# Substitutions in a nanobody against a bacterial DUF2185 protein

A glutamine offers a polar side chain among the largely hydrophobic strand residues of this site on a bacterial DUF2185 domain-containing protein. Loops rich in acidic residues complete the surface. All structures and binding effects described here are computed rather than measured.

Target sequence: MAISNWVFSDEPNVMVITTRNIINNINPILSVWHDEEDRMWQFLDGTDVNEEDAMIVSLEKIVDIDNSVEEVSNLPLGWVAWREQKGSAWREQKGSAWKKQRG

Starting nanobody (VHH) sequence: DVQLVESGGGLVQPGGSLRLSCAASGFTFSSYIMGWFRQAPGKEREFIGAITGSGRYRFYAISEKGRFTISRDNSKNTLYLQMNSLRPEDTAVYYCAKISKLRIDEESFYDYWGQGTLVTVSS

Co-folded model of the target and the binder:
Amino acid sequence: MAISNWVFSDEPNVMVITTRNIINNINPILSVWHDEEDRMWQFLDGTDVNEEDAMIVSLEKIVDIDNSVEEVSNLPLGWVAWREQKGSAWREQKGSAWKKQRG
Amino acid sequence: DVQLVESGGGLVQPGGSLRLSCAASGFTFSSYIMGWFRQAPGKEREFIGAITGSGRYRFYAISEKGRFTISRDNSKNTLYLQMNSLRPEDTAVYYCAKISKLRIDEESFYDYWGQGTLVTVSS
């Protein structure tokens, strides 16, 4: 990763949420959340997150695992980006609309 | 400008419970991960757990699993630590702290600390 090409407005060392299965390269990143209340980024595998499986890592660690997340670096606060599989294009929508669609 | 003030410590018998509070001011409380630490006499400061700004995720030191619960009320700018089934080895000064860096379990990555509240567990 070249720091001069860093695309997120947040610094590389900011803390973000992910899961054990993503860090262990078992599951791909399929959803990205930019939470409005605490400005937290979450990088998730599209399944329900069990709190016990949540991990805090640096944003740069996520980019090292899967640099396609750079494509959603401008995701607004309160929005979610998602895709059906790794390699697919990201779709973006407000998090409230996402929750209505999925129940 | 940042201030953290713990309260709720005191003397409690083994098996008892206490709830500690940490009143925060001088920063946007809901934006930051907050942590609890403790320091027993003659020991280094020890990580207890942390909670994200929204309160959605909590992370605990393995030794504290199941007995301690971290929570926050962002409308009151207050962080809490509920301690149950207390033991004499829980005797310590308890500190709340505001994160500044990446690792939640390392005290050097917290930039502001409260003064501490003493918890004594004895019969």
């Amino acid at each position: 990763m070249a720091i001069s090409n860093w695309v997120f407005s947040d610094e590389p060392n900011v803390m973000v949420i992910t899961t054990r299965n993503i860090i262990n390269n078992i599951n791909p990143i399929l959803s990205v959340w930019h939470d409005e209340e605490d400005r937290m980024w979450q990088f998730l595998d599209g399944t329900d997150v069990n709190e016990e499986d949540a991990m805090i890592v640096s944003l740069e660690k996520i980019v090292d695992i899967d640099n396609s997340v750079e494509e959603v670096s401008n995701l607004p606060l309160g929005w979610v980006a998602w895709r059906e599989q790794k390699g697919s294009a990201w779709r973006e929508q407000k998090g409230s609309a996402w929750k209505k669609q999925r129940g | 400008d940042v201030q953290l003030v713990e309260s709720g410590g005191g003397l409690v018998q083994p098996g008892g419970s206490l709830r500690l509070s940490c009143a925060a001011s001088g920063f946007t409380f809901s934006s930051y991960i907050m942590g609890w630490f403790r320091q027993a006499p003659g020991k280094e400061r020890e990580f207890i757990g942390a909670i994200t700004g929204s309160g959605r995720y909590r992370f605990y030191a393995i030794s504290e699993k199941g007995r301690f619960t971290i929570s926050r009320d962002n409308s009151k700018n207050t962080l809490y630590l509920q301690m149950n089934s207390l033991r004499p080895e829980d005797t310590a000064v308890y500190y709340c702290a505001k994160i500044s860096k990446l690792r939640i379990d390392e005290e050097s990555f917290y930039d502001y600390w409260g003064q501490g509240t003493l918890v004594t567990v004895s019969s």

Numbering is sequential along each chain and follows no antibody scheme. The binder's recognition loops are CDR1, CDR2 and CDR3. Each round modifies the best design so far and is compared with it, and substitutions carry forward only where stated.

## Round 1: Ile104Gly

Binder Ile104, in CDR3, rests against target Met15 and Ile56. Scoring of Ile104Gly places it far above the starting design in predicted binding, and it carries forward. Glycine makes no steady contact, but binder Ser54, Tyr57 and Leu102 gain packing on target Glu37, Glu51 and Val57, respectively, while framework Asn74 loses its hydrogen bond to Glu37. Removing bulk may let the binder settle differently.

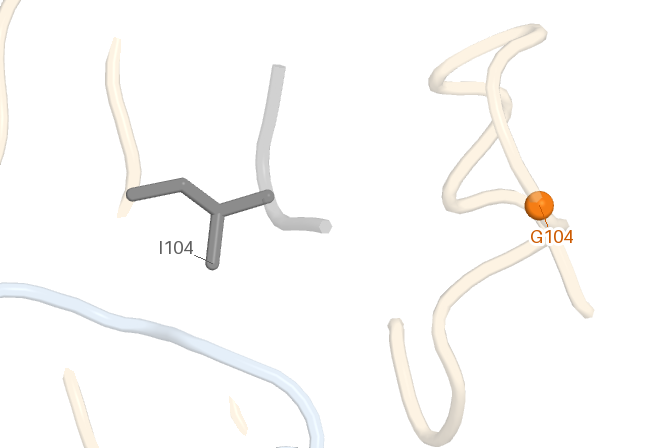
Ile104Gly, with the old binder laid onto the new pose, the old side chain gray and the new residue orange; target residues, blue in close-ups, are too distant to draw here. The close-ups each come from a single predicted structure, whose polar contacts are dashed; the discussion ignores those that don't recur across predictions.

## Round 2: Tyr57Ile

Binder Tyr57, in CDR2, contacts target Ile17, Val49, Glu51 and Ala54 and hydrogen-bonds to the site's glutamine, Gln42. With Tyr57Ile, the design is predicted to end up binding far worse. No reliable pose emerges, plausibly because isoleucine has neither the reach nor the polar tip of tyrosine.

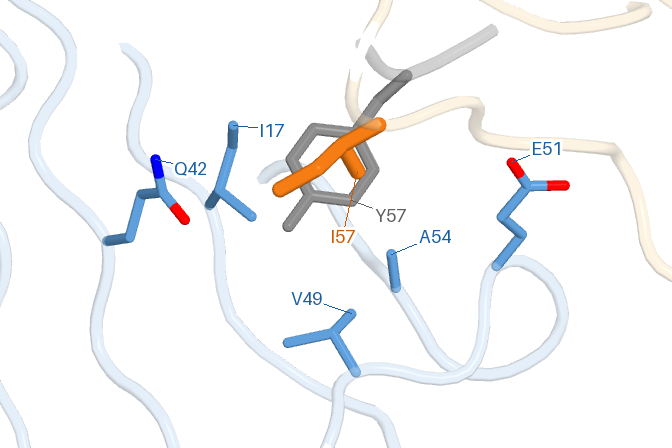
Tyr57Ile beside target Ile17, Gln42 and Val49.

## Round 3: Gly53Asn/Ile99Arg/Ser100Val

Binder Gly53 in CDR2 grazes target Asp38; in CDR3, Ile99 packs against target Met15 and Ser100 brushes Val14 and Met15. For this combination, the model expects binding to fall sharply. The pose changes: Arg99 forms salt bridges with target Asp35 and Asp38 and meets Met40, Asn53 grazes target Ile56, and Val100 has no steady partner. The new charge pairs may draw the binder out of a better arrangement.

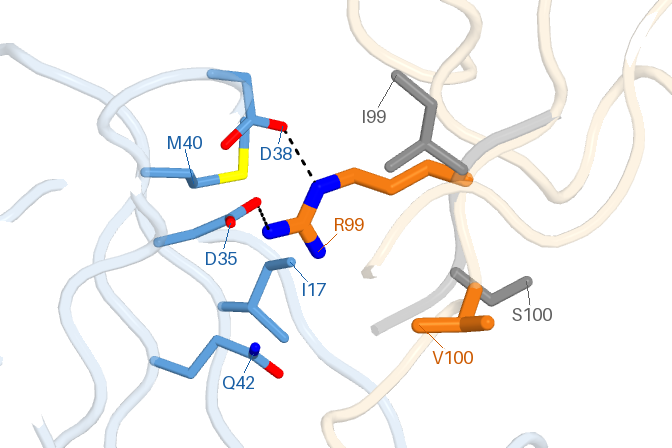
Ile99Arg/Ser100Val near target Asp35, Asp38 and Met40, with the old binder laid onto the new pose.

## Round 4: Tyr57Trp

Tryptophan enlarges the binder ring lying against target Ile17, Val49, Glu51 and Ala54. Scoring places Tyr57Trp below the best design so far in predicted binding. The packing partners and the hydrogen bond to target Gln42 all persist, so the contacts do not explain the loss.

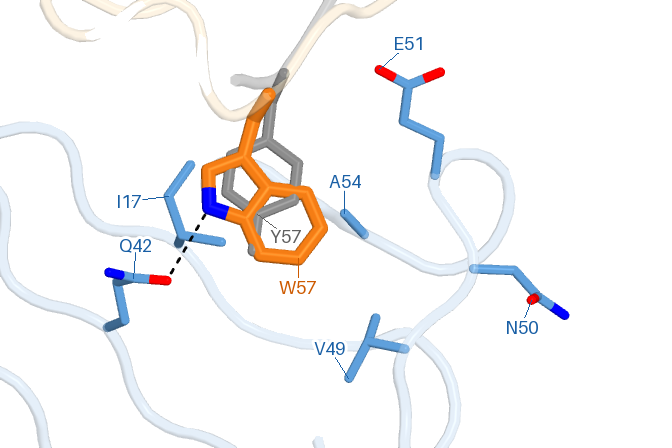
Tyr57Trp among target Ile17, Gln42, Val49 and Glu51.

## Round 5: Ser31Phe/Ile33Val/Tyr57Leu

In CDR1, Ser31 hydrogen-bonds to target Arg39 and Ile33 lies on target Met15 and Met40; binder Tyr57 bonds to target Gln42. With all three replaced, modelled binding ends up far weaker. The binder cannot be placed confidently, and lost hydrogen bonds or reduced packing could each contribute.

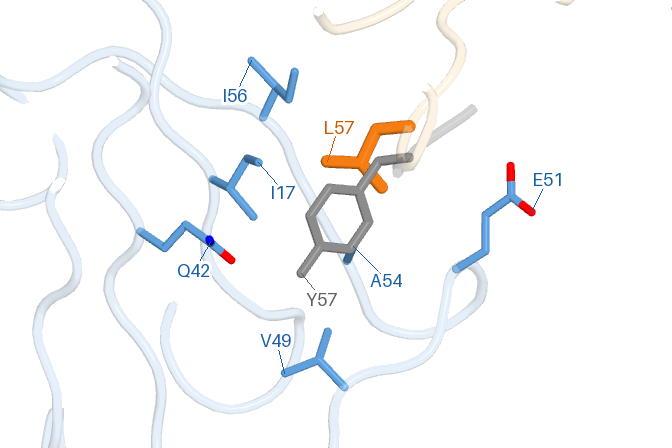
Tyr57Leu near target Ile17, Gln42 and Ile56.

## Round 6: Thr52Lys/Arg56Tyr/Tyr57Phe

In CDR2, Thr52 skims target Ile17, Asp38 and Met40, Arg56 skims target Gln42 and Glu51, and Tyr57 bonds to Gln42. For this set, the model expects a steep fall in binding. No dependable pose results; crowding by lysine and loss of the tyrosine hydroxyl are both possible causes.

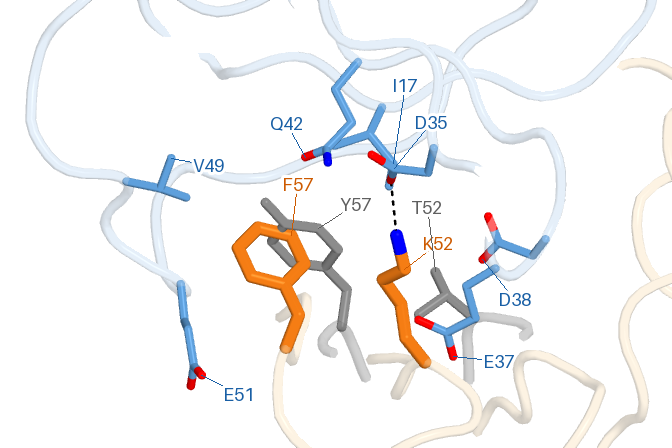
Thr52Lys/Tyr57Phe with target Ile17, Asp38 and Gln42.

## Round 7: Ser30Asn

Binder Ser30, in CDR1, lightly contacts target Glu37 and Asp38. Scoring puts Ser30Asn about level with the best design so far in predicted binding, and it is not kept. Asparagine hydrogen-bonds to the Glu37 backbone, which perhaps only repays the cost of displacing water.

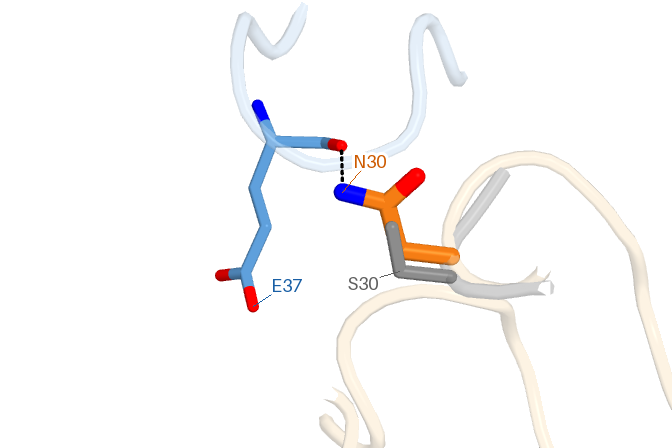
Ser30Asn beside target Glu37.

## Round 8: Tyr57Phe

This substitution removes only the hydroxyl of binder Tyr57, the hydrogen-bond partner of target Gln42. The design is predicted to end up binding far worse. Phenylalanine touches target Ile17, Gln42 and Val49 but loses the bond and the packing on target Glu51 and Ala54. The hydroxyl probably helps seat the whole ring.

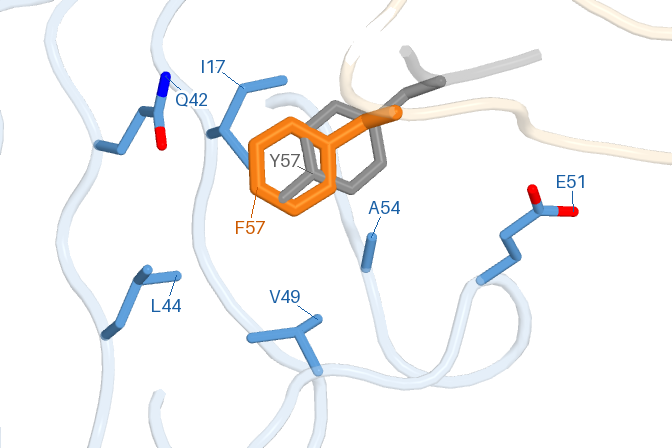
Tyr57Phe among target Ile17, Gln42, Leu44 and Val49.

## Round 9: Ile99Ser/Lys101Arg/Leu102Tyr

In CDR3, Ile99 meets target Met15, while Lys101 forms a salt bridge with target Glu11 and touches Asn13. Binder Leu102 hydrogen-bonds through its backbone to Asn13 and lies against target Met15, Val57 and Ser58. For these substitutions, the model expects binding to fall. Ser99 only grazes Met15, Tyr102 has no steady contact, and Arg101 pairs with target Asp10 near the like-charged Arg39. Lost packing and repulsion may both contribute.

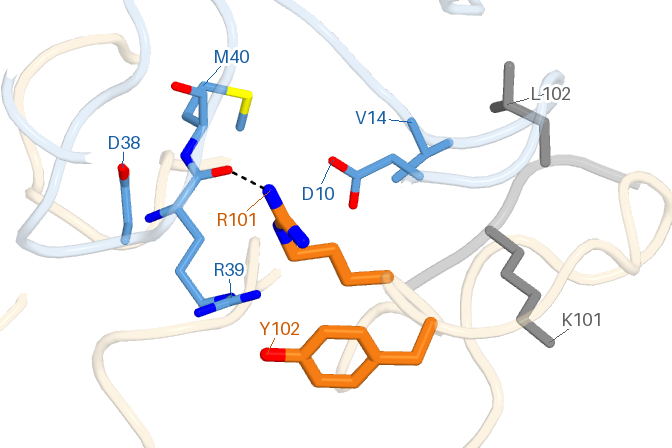
Lys101Arg/Leu102Tyr near target Asp10 and Arg39, with the old binder laid onto the new pose.

## Round 10: Tyr57Val

Valine replaces the binder tyrosine that spans target Ile17, Gln42 and Val49. Scoring places Tyr57Val far below the best design so far in predicted binding. The pose is uncertain, and a short, branched side chain probably cannot bridge these residues.

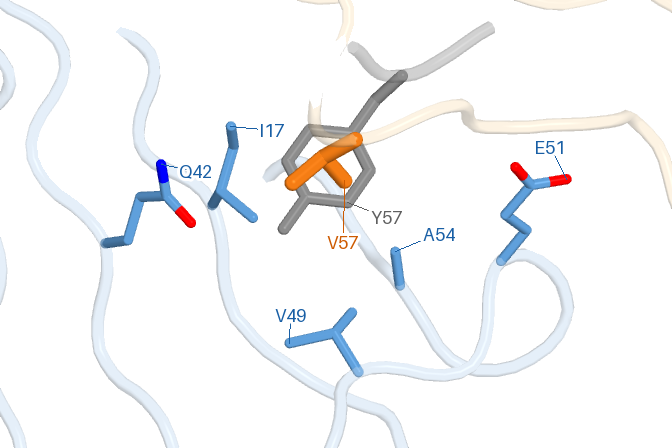
Tyr57Val with target Ile17, Gln42 and Val49.

## Round 11: Ser31Thr/Tyr57Phe/Leu102Tyr

Binder Ser31, Tyr57 and Leu102 hydrogen-bond to target Arg39, Gln42 and Asn13, respectively. With this trio of substitutions, computed binding ends up weaker. Thr31 rests on target Asp38, Phe57 lacks the Gln42 bond, and Tyr102 keeps a backbone bond to Asn13 while covering target Met15, Ile56, Val57 and Ser58. The loss is smaller than with Tyr57Phe alone, suggesting partial compensation.

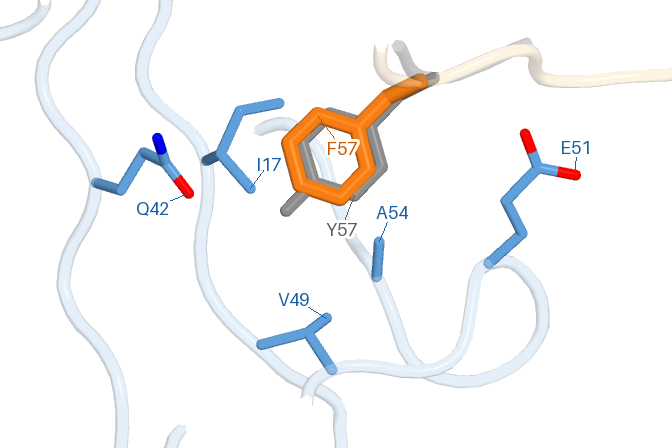
Tyr57Phe beside target Ile17, Gln42 and Ala54.

## Round 12: Ser30Asn/Ser54Tyr

Binder Ser30 brushes target Glu37 and Asp38, while Ser54 in CDR2 sits against both and hydrogen-bonds to Asp38 through backbone and side chain. For this pair, the model expects binding to drop greatly. No convincing pose is found. Since Ser30Asn alone is neutral, the likely cause is a tyrosine too large for the serine's place.

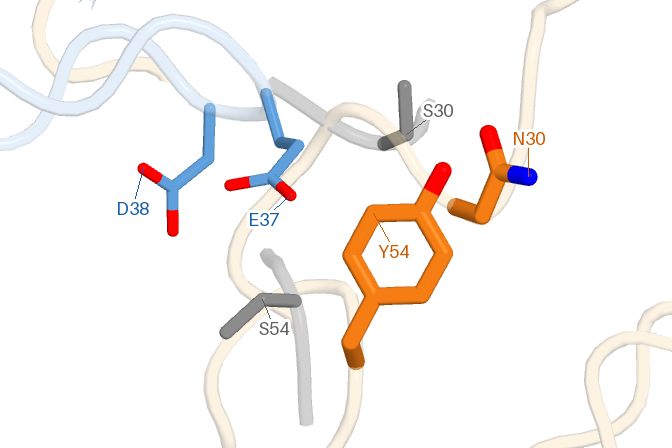
Ser30Asn/Ser54Tyr beside target Glu37 and Asp38.

## Round 13: Ile33Phe/Ser54Asp/Arg58Phe

Binder Ile33 contacts target Met15 and Met40, Ser54 bonds to target Asp38, and Arg58 in CDR2 forms a salt bridge with target Glu51. Scoring puts this variant's predicted binding far below that of the best design so far. Its placement is unreliable. Adding an acid and removing a base probably suits this acidic site poorly, and phenylalanine may crowd the methionines.

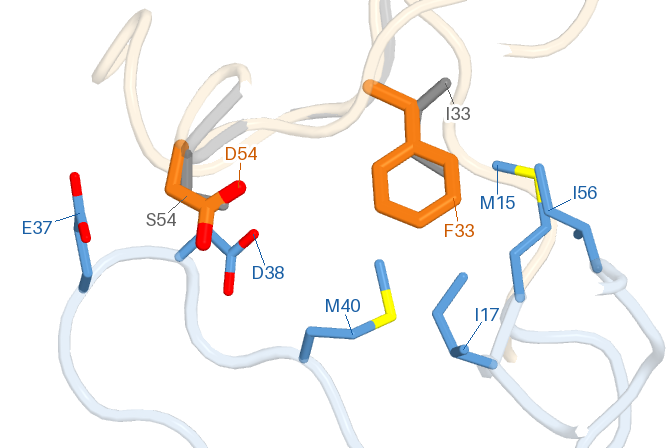
Ile33Phe/Ser54Asp laid onto the earlier pose, near target Met15, Asp38 and Met40.

## Round 14: Phe59Thr

Binder Phe59, in CDR2, covers target Ile17, Ala54, Met55 and Ile56. With Phe59Thr, the design is expected to end up binding far worse. The model settles on no clear pose, presumably because small, polar threonine cannot cover these hydrophobic strand residues.

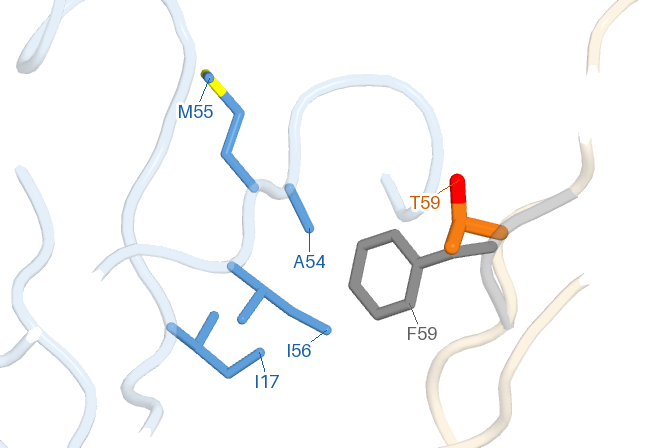
Phe59Thr laid onto the earlier pose, with target Ile17, Ala54, Met55 and Ile56.

## Round 15: Gly53Ser/Ile99Leu/Ser100Leu

Binder Gly53 skims target Asp38, Ile99 rests on target Met15, and Ser100 grazes target Val14 and Met15. For this combination, the model expects a large fall in binding. There is no trustworthy pose to explain it. Round 3 alters the same positions, so small residues may be preferred at 53 or 100, though neither is tested alone.

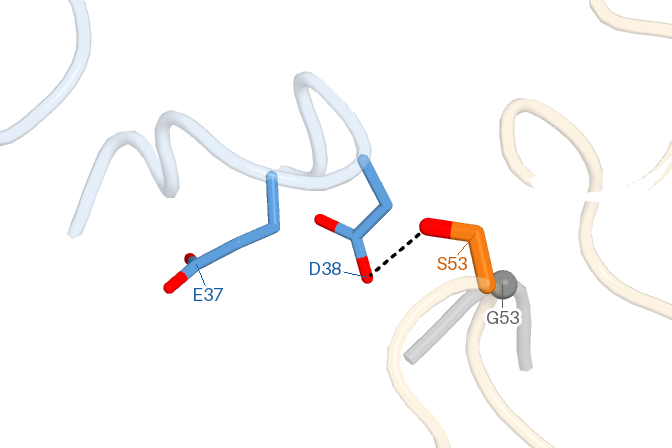
Gly53Ser near target Glu37 and Asp38.

## Round 16: Ser30Asn/Ser31Tyr

Binder Ser30 lies at the edge of target Glu37 and Asp38, and Ser31 hydrogen-bonds to target Arg39. Scoring places the pair above the best design so far in predicted binding, and both substitutions carry forward. Asn30 bonds to the Glu37 backbone, and Tyr31 lies against Arg39. Aromatic rings pack well on arginine, and the neutral round 7 points to Tyr31, alone or together with Asn30.

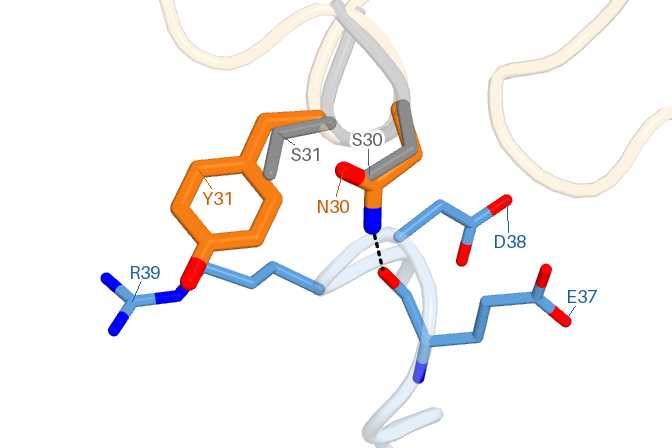
Ser30Asn/Ser31Tyr with target Glu37, Asp38 and Arg39.

## Round 17: Leu102Gly

Binder Leu102 bonds to target Asn13 and contacts target Met15, Val57 and Ser58. With Leu102Gly, modelled binding ends up weaker. Only the backbone-to-backbone bond with Asn13 survives, and binder Tyr57 loses contact with target Glu51. The leucine's packing apparently goes uncompensated in this loop.

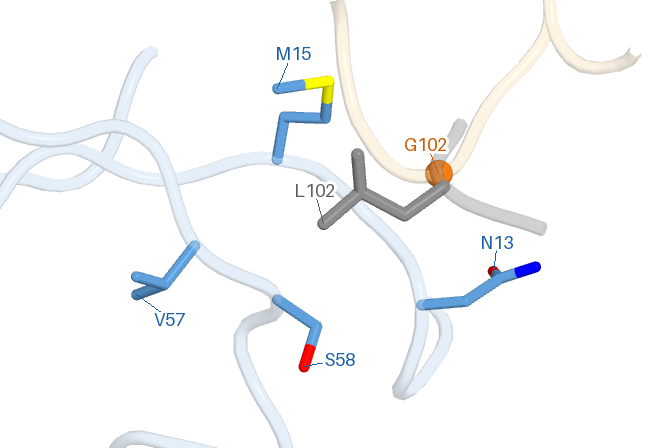
Leu102Gly beside target Asn13, Met15, Val57 and Ser58.

## Round 18: Ile99Leu/Leu102Gly/Gly104Ile

Binder Ile99 and Leu102 both touch target Met15, while Gly104 has no steady partner. For this set, the model expects binding to rise, and all three substitutions carry forward. Leu99 grazes Met15, Gly102 keeps the backbone bond to target Asn13, Ile104 meets target Ile56, and binder Thr52 gains packing on target Met40. Given rounds 1 and 17, bulky residues at 102 and 104 may compete, making one better than both or neither. A contribution from Leu99 cannot be excluded.

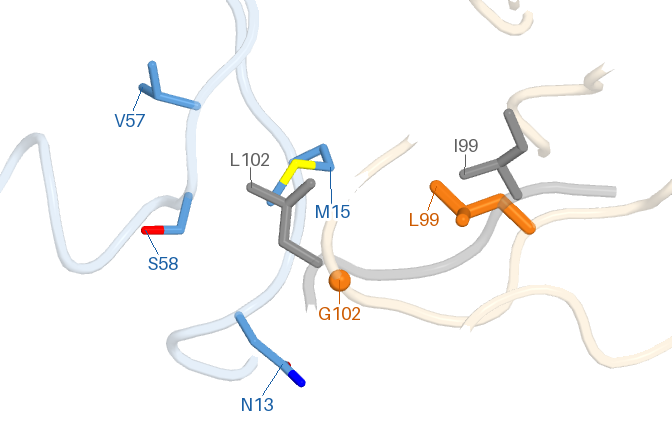
Ile99Leu/Leu102Gly with target Asn13, Met15, Val57 and Ser58.

## Round 19: Tyr57Arg

Binder Tyr57 now packs against target Ile17, Gln42, Val49, Glu51 and Ala54, still bonding to Gln42. Scoring places Tyr57Arg far below the best design so far in predicted binding. No reliable pose remains. Arginine can donate hydrogen bonds, but its flexible, charged side chain probably replaces the ring poorly.

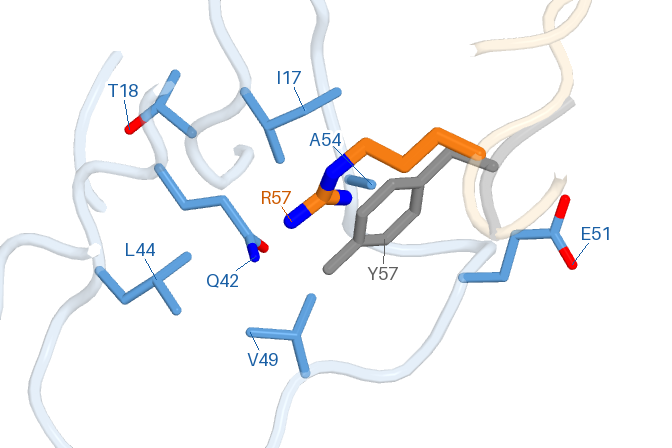
Tyr57Arg laid onto the earlier pose, near target Ile17, Gln42 and Glu51.

## Ser30Asn/Ser31Tyr/Ile99Leu/Leu102Gly and what the target favors

The best design overall comes from round 18, with position 104 back to isoleucine. Its predicted binding is far better than that of the start, and its interface is modelled with confidence.

Final sequence: DVQLVESGGGLVQPGGSLRLSCAASGFTFNYYIMGWFRQAPGKEREFIGAITGSGRYRFYAISEKGRFTISRDNSKNTLYLQMNSLRPEDTAVYYCAKLSKGRIDEESFYDYWGQGTLVTVSS

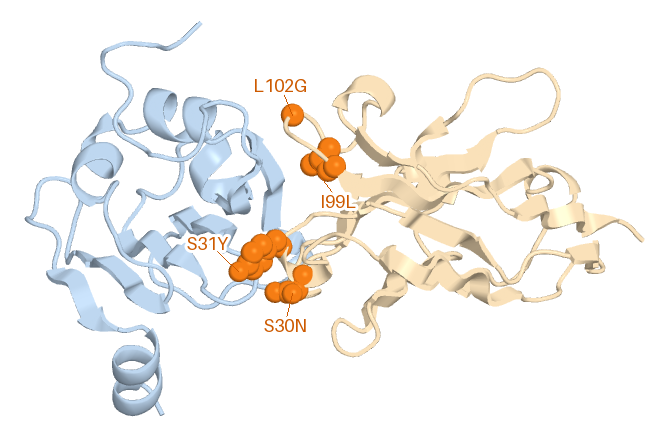
The final complex, with the target pale blue, the binder pale orange and side chains differing from the start as orange spheres.

The predictions favor an interface carried by CDR2. Binder position 57 needs tyrosine, with its ring on target Ile17 and Val49 and its hydroxyl at Gln42. Position 59 favors a large hydrophobic residue such as phenylalanine, and position 54 appears to need a small hydrogen-bond donor for target Asp38. Binder Ile33 covers the methionines, while Arg58 and Lys101 pair with target Glu51 and Glu11, although none of these three is tested alone.

Around this core, the predictions favor Asn30 with Tyr31 in CDR1, and a CDR3 that keeps its backbone bond to target Asn13, apparently with hydrophobic bulk at just one of positions 102 and 104. They argue against replacing binder Tyr57 or shrinking Phe59 and, less certainly, against enlarging positions 52 to 54 or placing an acid beside target Asp38.